A tyrosine on one helix of the target, a type 12 methyltransferase from Myxococcota, marked the binding site, with a proline beside it and an alanine and an arginine about a turn further on. A 63-residue minibinder was varied against this surface, and each mutant was compared with the current lead, the best design up to that point. Nothing was measured in a laboratory: all structures and outcomes were computed predictions.

Target sequence: MPPRAARRRPARSIDPSATATSARRASPDAPGRFDAAYYRRHYRGKDRVHSAAEIARLASGVCGLAGWLGVEVRSVLDVGAGTGLWRSWLRRHRPAVAYRSVDVSPYACARYGHELRDISRWRARERFDLVVCHGVLHYLDDRAAARAIDNLGAMCRGLLYLEVITRGDLETVVDLERTDTAMHRRTGAWYRRRLARHFVQVGAGLWAARRAGLPFYELEAARG

Starting binder: MIKIKIEEEDDELVIFIYRKEEDEKEIESDDEFDVDDILAVIIFKKVGDGYKFKKYTQFKPIE

A model of the two together, with the target as the first chain:
Amino acid sequence: MPPRAARRRPARSIDPSATATSARRASPDAPGRFDAAYYRRHYRGKDRVHSAAEIARLASGVCGLAGWLGVEVRSVLDVGAGTGLWRSWLRRHRPAVAYRSVDVSPYACARYGHELRDISRWRARERFDLVVCHGVLHYLDDRAAARAIDNLGAMCRGLLYLEVITRGDLETVVDLERTDTAMHRRTGAWYRRRLARHFVQVGAGLWAARRAGLPFYELEAARG
Amino acid sequence: MIKIKIEEEDDELVIFIYRKEEDEKEIESDDEFDVDDILAVIIFKKVGDGYKFKKYTQFKPIE
Repeated sequence: MPPRAARRRPARSIDPSATATSARRASPDAPGRFDAAYYRRHYRGKDRVHSAAEIARLASGVCGLAGWLGVEVRSVLDVGAGTGLWRSWLRRHRPAVAYRSVDVSPYACARYGHELRDISRWRARERFDLVVCHGVLHYLDDRAAARAIDNLGAMCRGLLYLEVITRGDLETVVDLERTDTAMHRRTGAWYRRRLARHFVQVGAGLWAARRAGLPFYELEAARG
Repeated sequence: MIKIKIEEEDDELVIFIYRKEEDEKEIESDDEFDVDDILAVIIFKKVGDGYKFKKYTQFKPIE
């Protein structure tokens, strides 16, 4: 073991560089703002070199567990796709998988080839075996976050991987010096209550769509 | 009216083209726009002493 305890990775998920020309925290309710701060919020967390290695580890783990749980991943929706790290991994390791990505950052969409969509106001017609939503929901206000959760539920046939920072995370595990905290601070219970309408919590960021009807051993999923 | 915001990111020059409502009540900070207002993005990449066009992506009609 290293001499110091390994800290959990800070949740610096979607902001690009820390060069802030905008007011440091203009407003947590302004996810619709498109200036440098908004662009950095949606781009930064997926663009770091070690983030690429971490996403590769995550994608490998998620796809492996999906198969173990009985979900054949043939289609992926990547919400808040940022720099496209999931696309890069899937193209190399799972080239037969149909991949679709969305982001609210026009820069990310132009630069990395995503559809410009707001998950709180949009839903695809098809369903996906795996939906990835990494570092998005905590930037949405309560109504928008609830709508986004409903849209994620409607589009998920198998598994959701969800990364979201809660108020409790900000108080305990997040490195505040390395994390953009211009976000809505909601409890884990707030998210669980809304996610439970569509999903069963498996753990480690994984949620199983209730429509998938997956049989779980008693200890494989959280009991509510 | 159509507005432009120019930003540099590492080795890229990024031009945002967006629509901003003209209204007497618009005394907000300059150069802020909503995602619904974006029309297009132009990206140039730094190459030597200049910039080379990289990509134009149009999200909505500009007219």

In the starting complex, the binder's strands lay across target Pro106, Tyr107, Ala110 and Arg111, while its loops reached target Val104, Leu116 and Arg121.

## Glu32→Asp

Glu32→Asp rendered the binder neither more nor less potent in predicted binding. The loop glutamate had no consistent partner, whereas the shorter aspartate lay near target Asp35. This pairing of like charges carried no evident cost, and the starting design remained the lead.

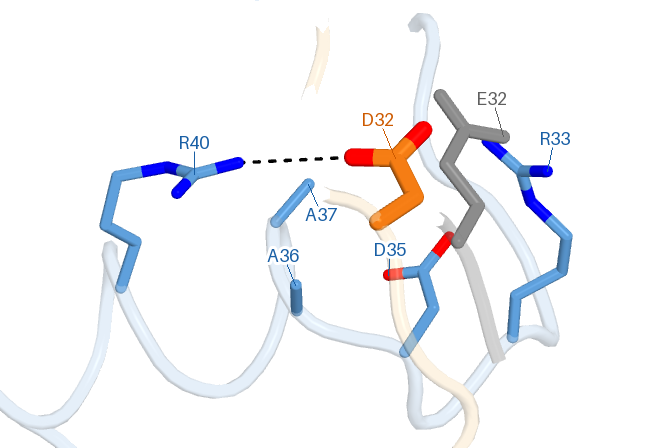
Glu32→Asp near target Asp35 and Arg40, with the old side chain gray, the new one orange and target residues blue. In every panel, a dashed line is a polar contact in that particular model; the text counts only contacts that most of the models share.

## Glu9→Arg

With Glu9→Arg in place, the binder was predicted to fall far short of the current lead. Glu9, on the first strand, had made no stable contact, and with arginine the binder could not be placed reliably. A long, positively charged side chain may have been poorly accommodated, but no lost contact explained the result. The change was discarded.

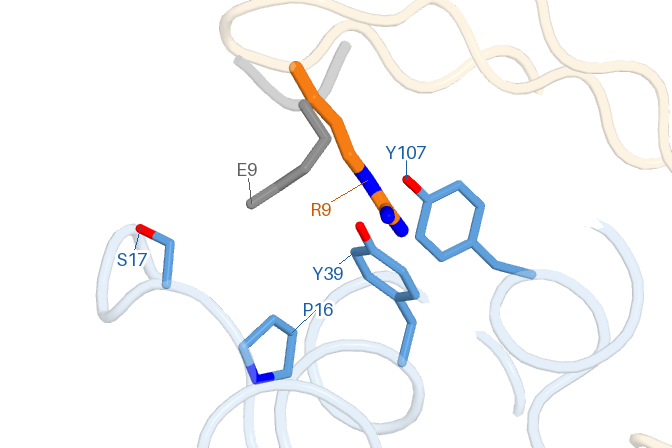
Glu9→Arg, superimposed on the earlier pose, near target Tyr39 and Tyr107.

## Asp34→Glu

The Asp34→Glu mutant looked equivalent to the lead in the predictions and was not kept. This loop residue grazed target Phe34 as aspartate and target Gly32 as glutamate, so lengthening it exchanged one marginal contact for another.

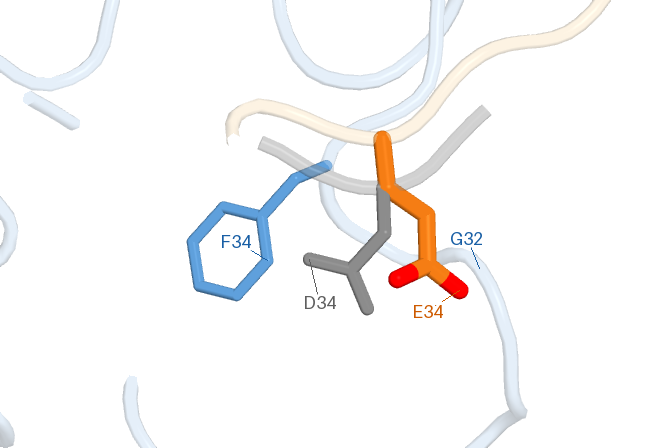
Asp34→Glu beside target Gly32 and Phe34.

## Phe59→Met

Phe59→Met made the binder's predicted binding far weaker and was rejected. Phe59, in the loop after the fourth strand, had rested against target Pro106, Cys109 and Leu116, whereas the mutant had no dependable binding mode. Methionine is also hydrophobic, which suggested that this patch needed the broad, rigid face of a ring.

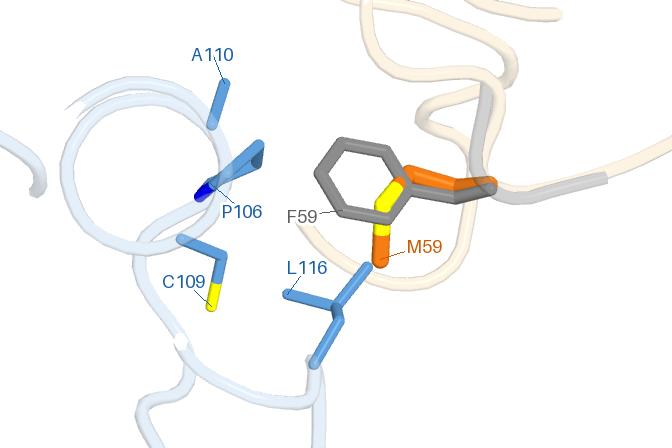
Phe59→Met, superimposed on the earlier pose, with target Pro106, Cys109, Ala110 and Leu116.

## Phe59→Tyr

With Phe59→Tyr, the modelled binder appeared to match the current lead. Tyrosine preserved the packing against target Pro106, Cys109 and Leu116, consistent with a need for an aromatic ring. It also formed hydrogen bonds to the backbone of target Pro106 and Ala110, which perhaps only repaid the cost of removing water from its hydroxyl. Phenylalanine was retained.

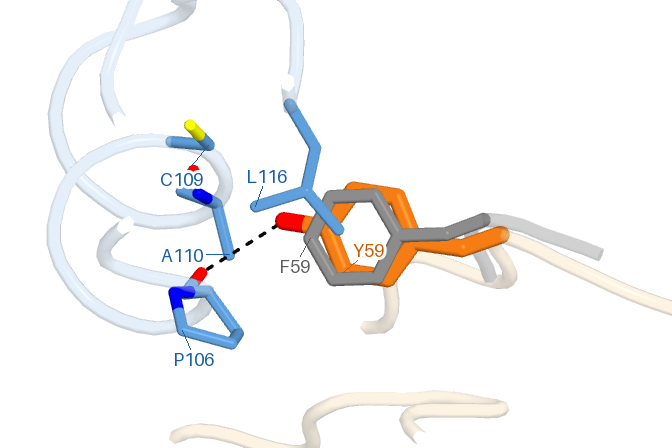
Phe59→Tyr among target Pro106, Cys109, Ala110 and Leu116.

## Ile43→Val

The Ile43→Val mutant was a large step backward in predicted binding and was dropped. From the third strand, Ile43 had packed against target Tyr107, Ala110 and Arg111; with valine, the arrangement of the complex became uncertain. Valine is only one carbon smaller, so the fit against the helix probably depended on isoleucine's full reach.

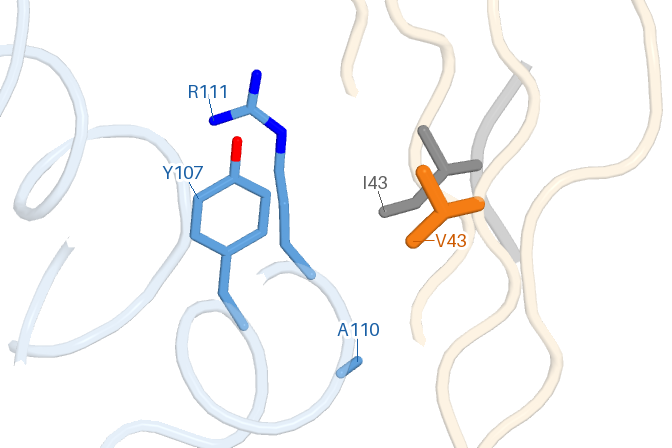
Ile43→Val facing target Tyr107, Ala110 and Arg111.

## Glu9→Ile

Glu9→Ile rendered the binder more potent in predicted binding, and this mutant became the lead. Where glutamate had found no lasting partner, isoleucine lay against target Tyr39 and Tyr107, and the binder shifted on the target. A branched hydrocarbon plausibly suited these aromatic neighbours better than either charged residue tried at this strand position.

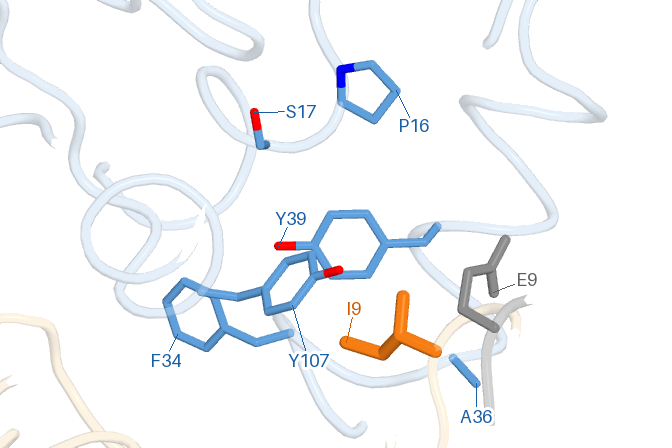
Glu9→Ile with target Phe34, Tyr39 and Tyr107.

## Lys54→Phe

With Lys54→Phe added, the binder was expected to outbind the current lead, and the change was carried forward. Lys54, on the fourth strand, had touched target Arg111, bringing like charges together. Phenylalanine kept the packing without that repulsion, a likely source of the gain, since aromatic rings pair well with arginine. Elsewhere, binder Phe59 gained contact with target Ala110, although binder Lys45 now brought its own positive charge near Arg111.

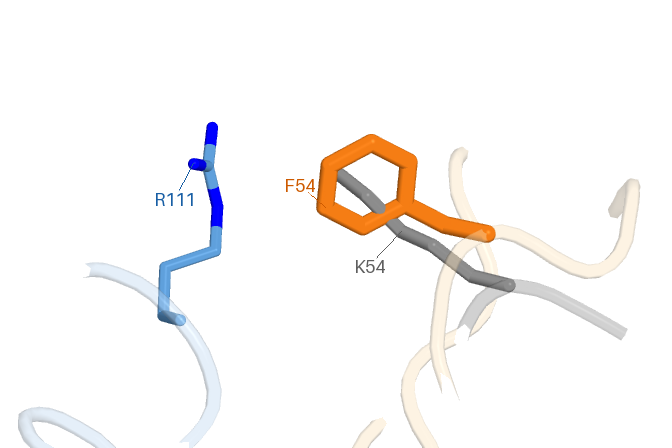
Lys54→Phe beside target Arg111.

## Phe33→Tyr

The Phe33→Tyr mutant amounted to a draw in the predictions and was set aside. The loop phenylalanine had leaned on target Asp35, whereas tyrosine held no regular contact and the binder moved. The original contact therefore seemed to contribute little.

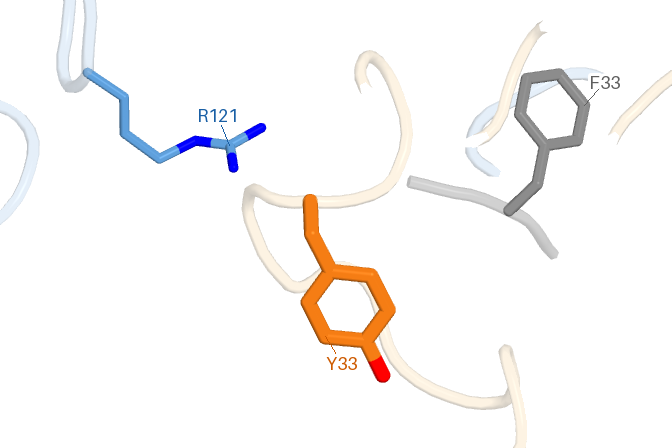
Phe33→Tyr and target Arg121, with the old binder superimposed on the new pose.

## Ile43→Thr

Ile43→Thr left the binder far less potent in computed binding and was rejected. Threonine lost isoleucine's packing against target Tyr107, Ala110 and Arg111, the pose changed, and binder Phe54 also came away from Arg111. Because nonpolar valine had also fared badly, lost bulk was a likelier common cause than added polarity.

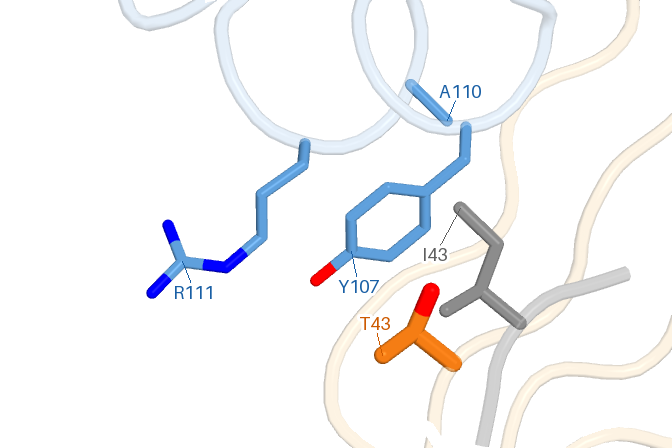
Ile43→Thr facing target Tyr107, Ala110 and Arg111.

## Ile38→Val

Carrying Ile38→Val, the binder was predicted to equal the current lead, which stayed unchanged. The shorter loop residue still touched target Pro106 but no longer reached Leu116, while binder Phe33 picked up target Phe34. The trimming that had been so costly at position 43 was tolerated here, perhaps because a loop adjusts more readily than a strand.

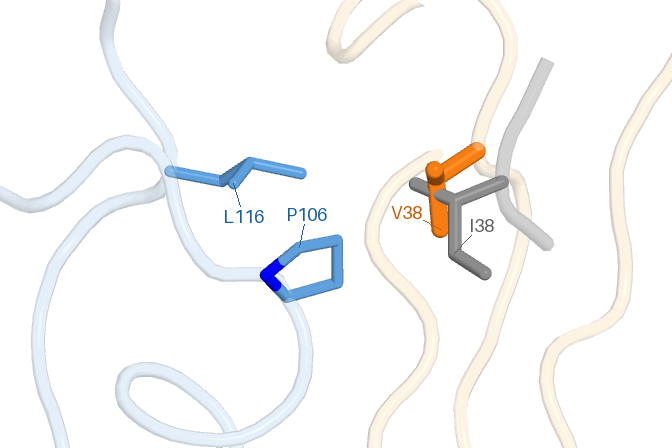
Ile38→Val near target Pro106 and Leu116.

## Val35→Leu

The Val35→Leu mutant looked like neither gain nor loss in modelled binding, so valine stayed. Both side chains reached from the loop to target Val104 and Leu116. With leucine the binder repositioned and its Phe59 lost contact with target Ala110, and the added bulk found no new partner.

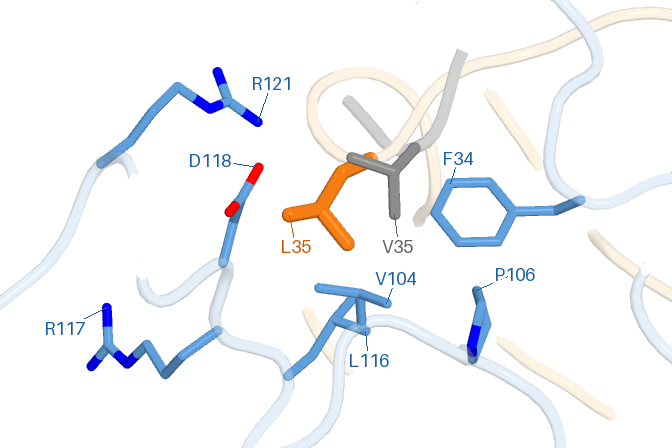
Val35→Leu with target Val104, Pro106 and Leu116.

## Phe33→Leu

Phe33→Leu made predicted binding neither stronger nor weaker and was not adopted. Leucine settled against target Phe34 instead of Asp35. Although this was a more natural partner for a hydrophobic side chain, the exchange brought no clear advantage.

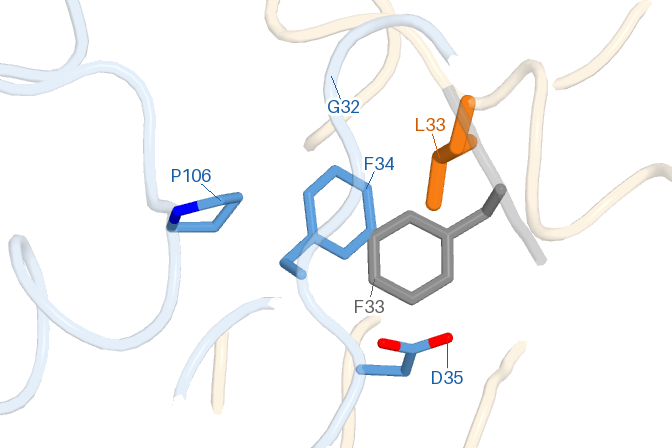
Phe33→Leu near target Phe34, Asp35 and Pro106.

## Ser29→Asn

With Ser29→Asn in place, the binder appeared level with the current lead in the predictions. Neither polar side chain engaged the target consistently from this loop position, which probably accounted for the indifference. Serine was kept.

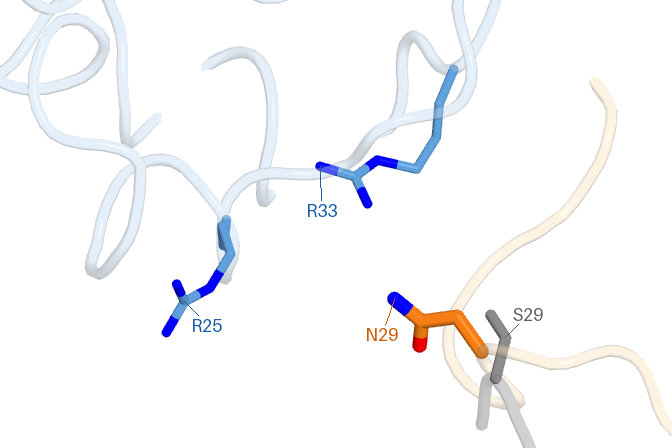
Ser29→Asn with target Arg25 and Arg33.

## Asp30→Ile

The Asp30→Ile mutant emerged as a predicted improvement and became the lead. The loop aspartate had lacked a steady partner, whereas isoleucine packed against target Tyr39, plausibly burying more nonpolar surface. The binder also shifted, its Val35 gaining target Asp118 and its Phe59 losing target Pro106, so the benefit may not have been purely local.

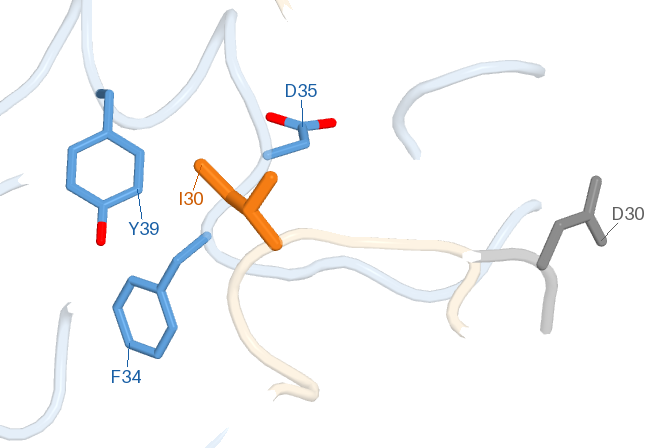
Asp30→Ile near target Phe34, Asp35 and Tyr39, with the old binder superimposed on the new pose.

## Phe33→Val

Phe33→Val strengthened predicted binding and was kept. In the current lead, Phe33 had come to rest on target Pro106; valine merely brushed target Arg40. Binder Phe59 regained Pro106, while binder Val35 left target Asp118. The smaller residue may have freed the proline for Phe59, since its own contact did not explain the gain. Tyrosine and leucine had been neutral here, but were larger and had been tried before Asp30→Ile.

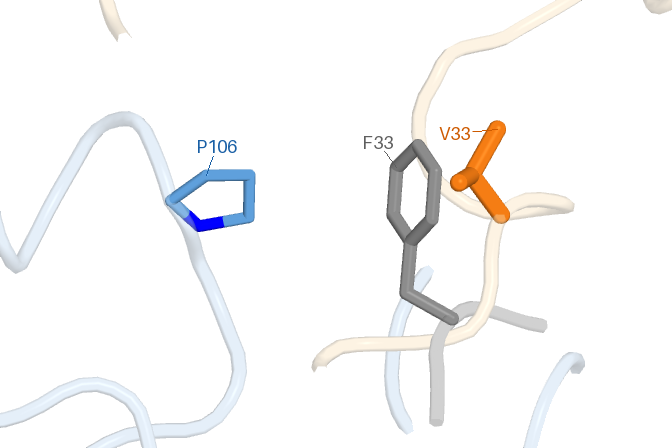
Phe33→Val with target Pro106.

## The resulting design

The best design combined Glu9→Ile + Asp30→Ile + Phe33→Val + Lys54→Phe. Its interface was modelled with confidence, and it was predicted to bind far better than the starting design.

Final binder: MIKIKIEEIDDELVIFIYRKEEDEKEIESIDEVDVDDILAVIIFKKVGDGYKFFKYTQFKPIE

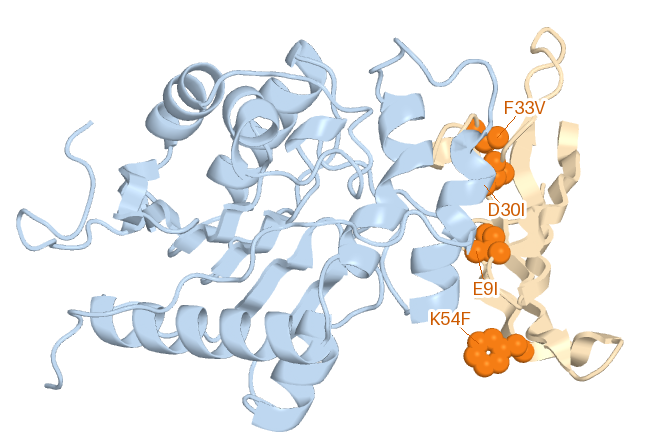
The final complex, with the target pale blue, the binder pale orange and the side chains that differed from the start as orange spheres.

The predictions favored a close hydrophobic fit around target Pro106, Tyr107 and Ala110. Binder position 43 needed the bulk of isoleucine, and position 59 an aromatic ring, either phenylalanine or tyrosine. Isoleucine was preferred at position 9, against target Tyr107, and phenylalanine at 54, against target Arg111. In the loop, isoleucine at 30 and then valine at 33 were favored, possibly through their effect on the pose, as neither held a firm contact in the final complex. Positions 35 and 38 tolerated modest changes in aliphatic size.

Binder Val14, Phe16 and Val41 extended the packing, and salt bridges bordered it, joining binder Asp10 to target Arg44, Glu12 to Arg111, and Asp34 and Asp36 to Arg121, although the need for these interactions was not tested. The predictions argued against shortening residue 43, removing the ring at 59, leaving a charged residue at 9 or aspartate at 30, and setting lysine at 54 against target Arg111.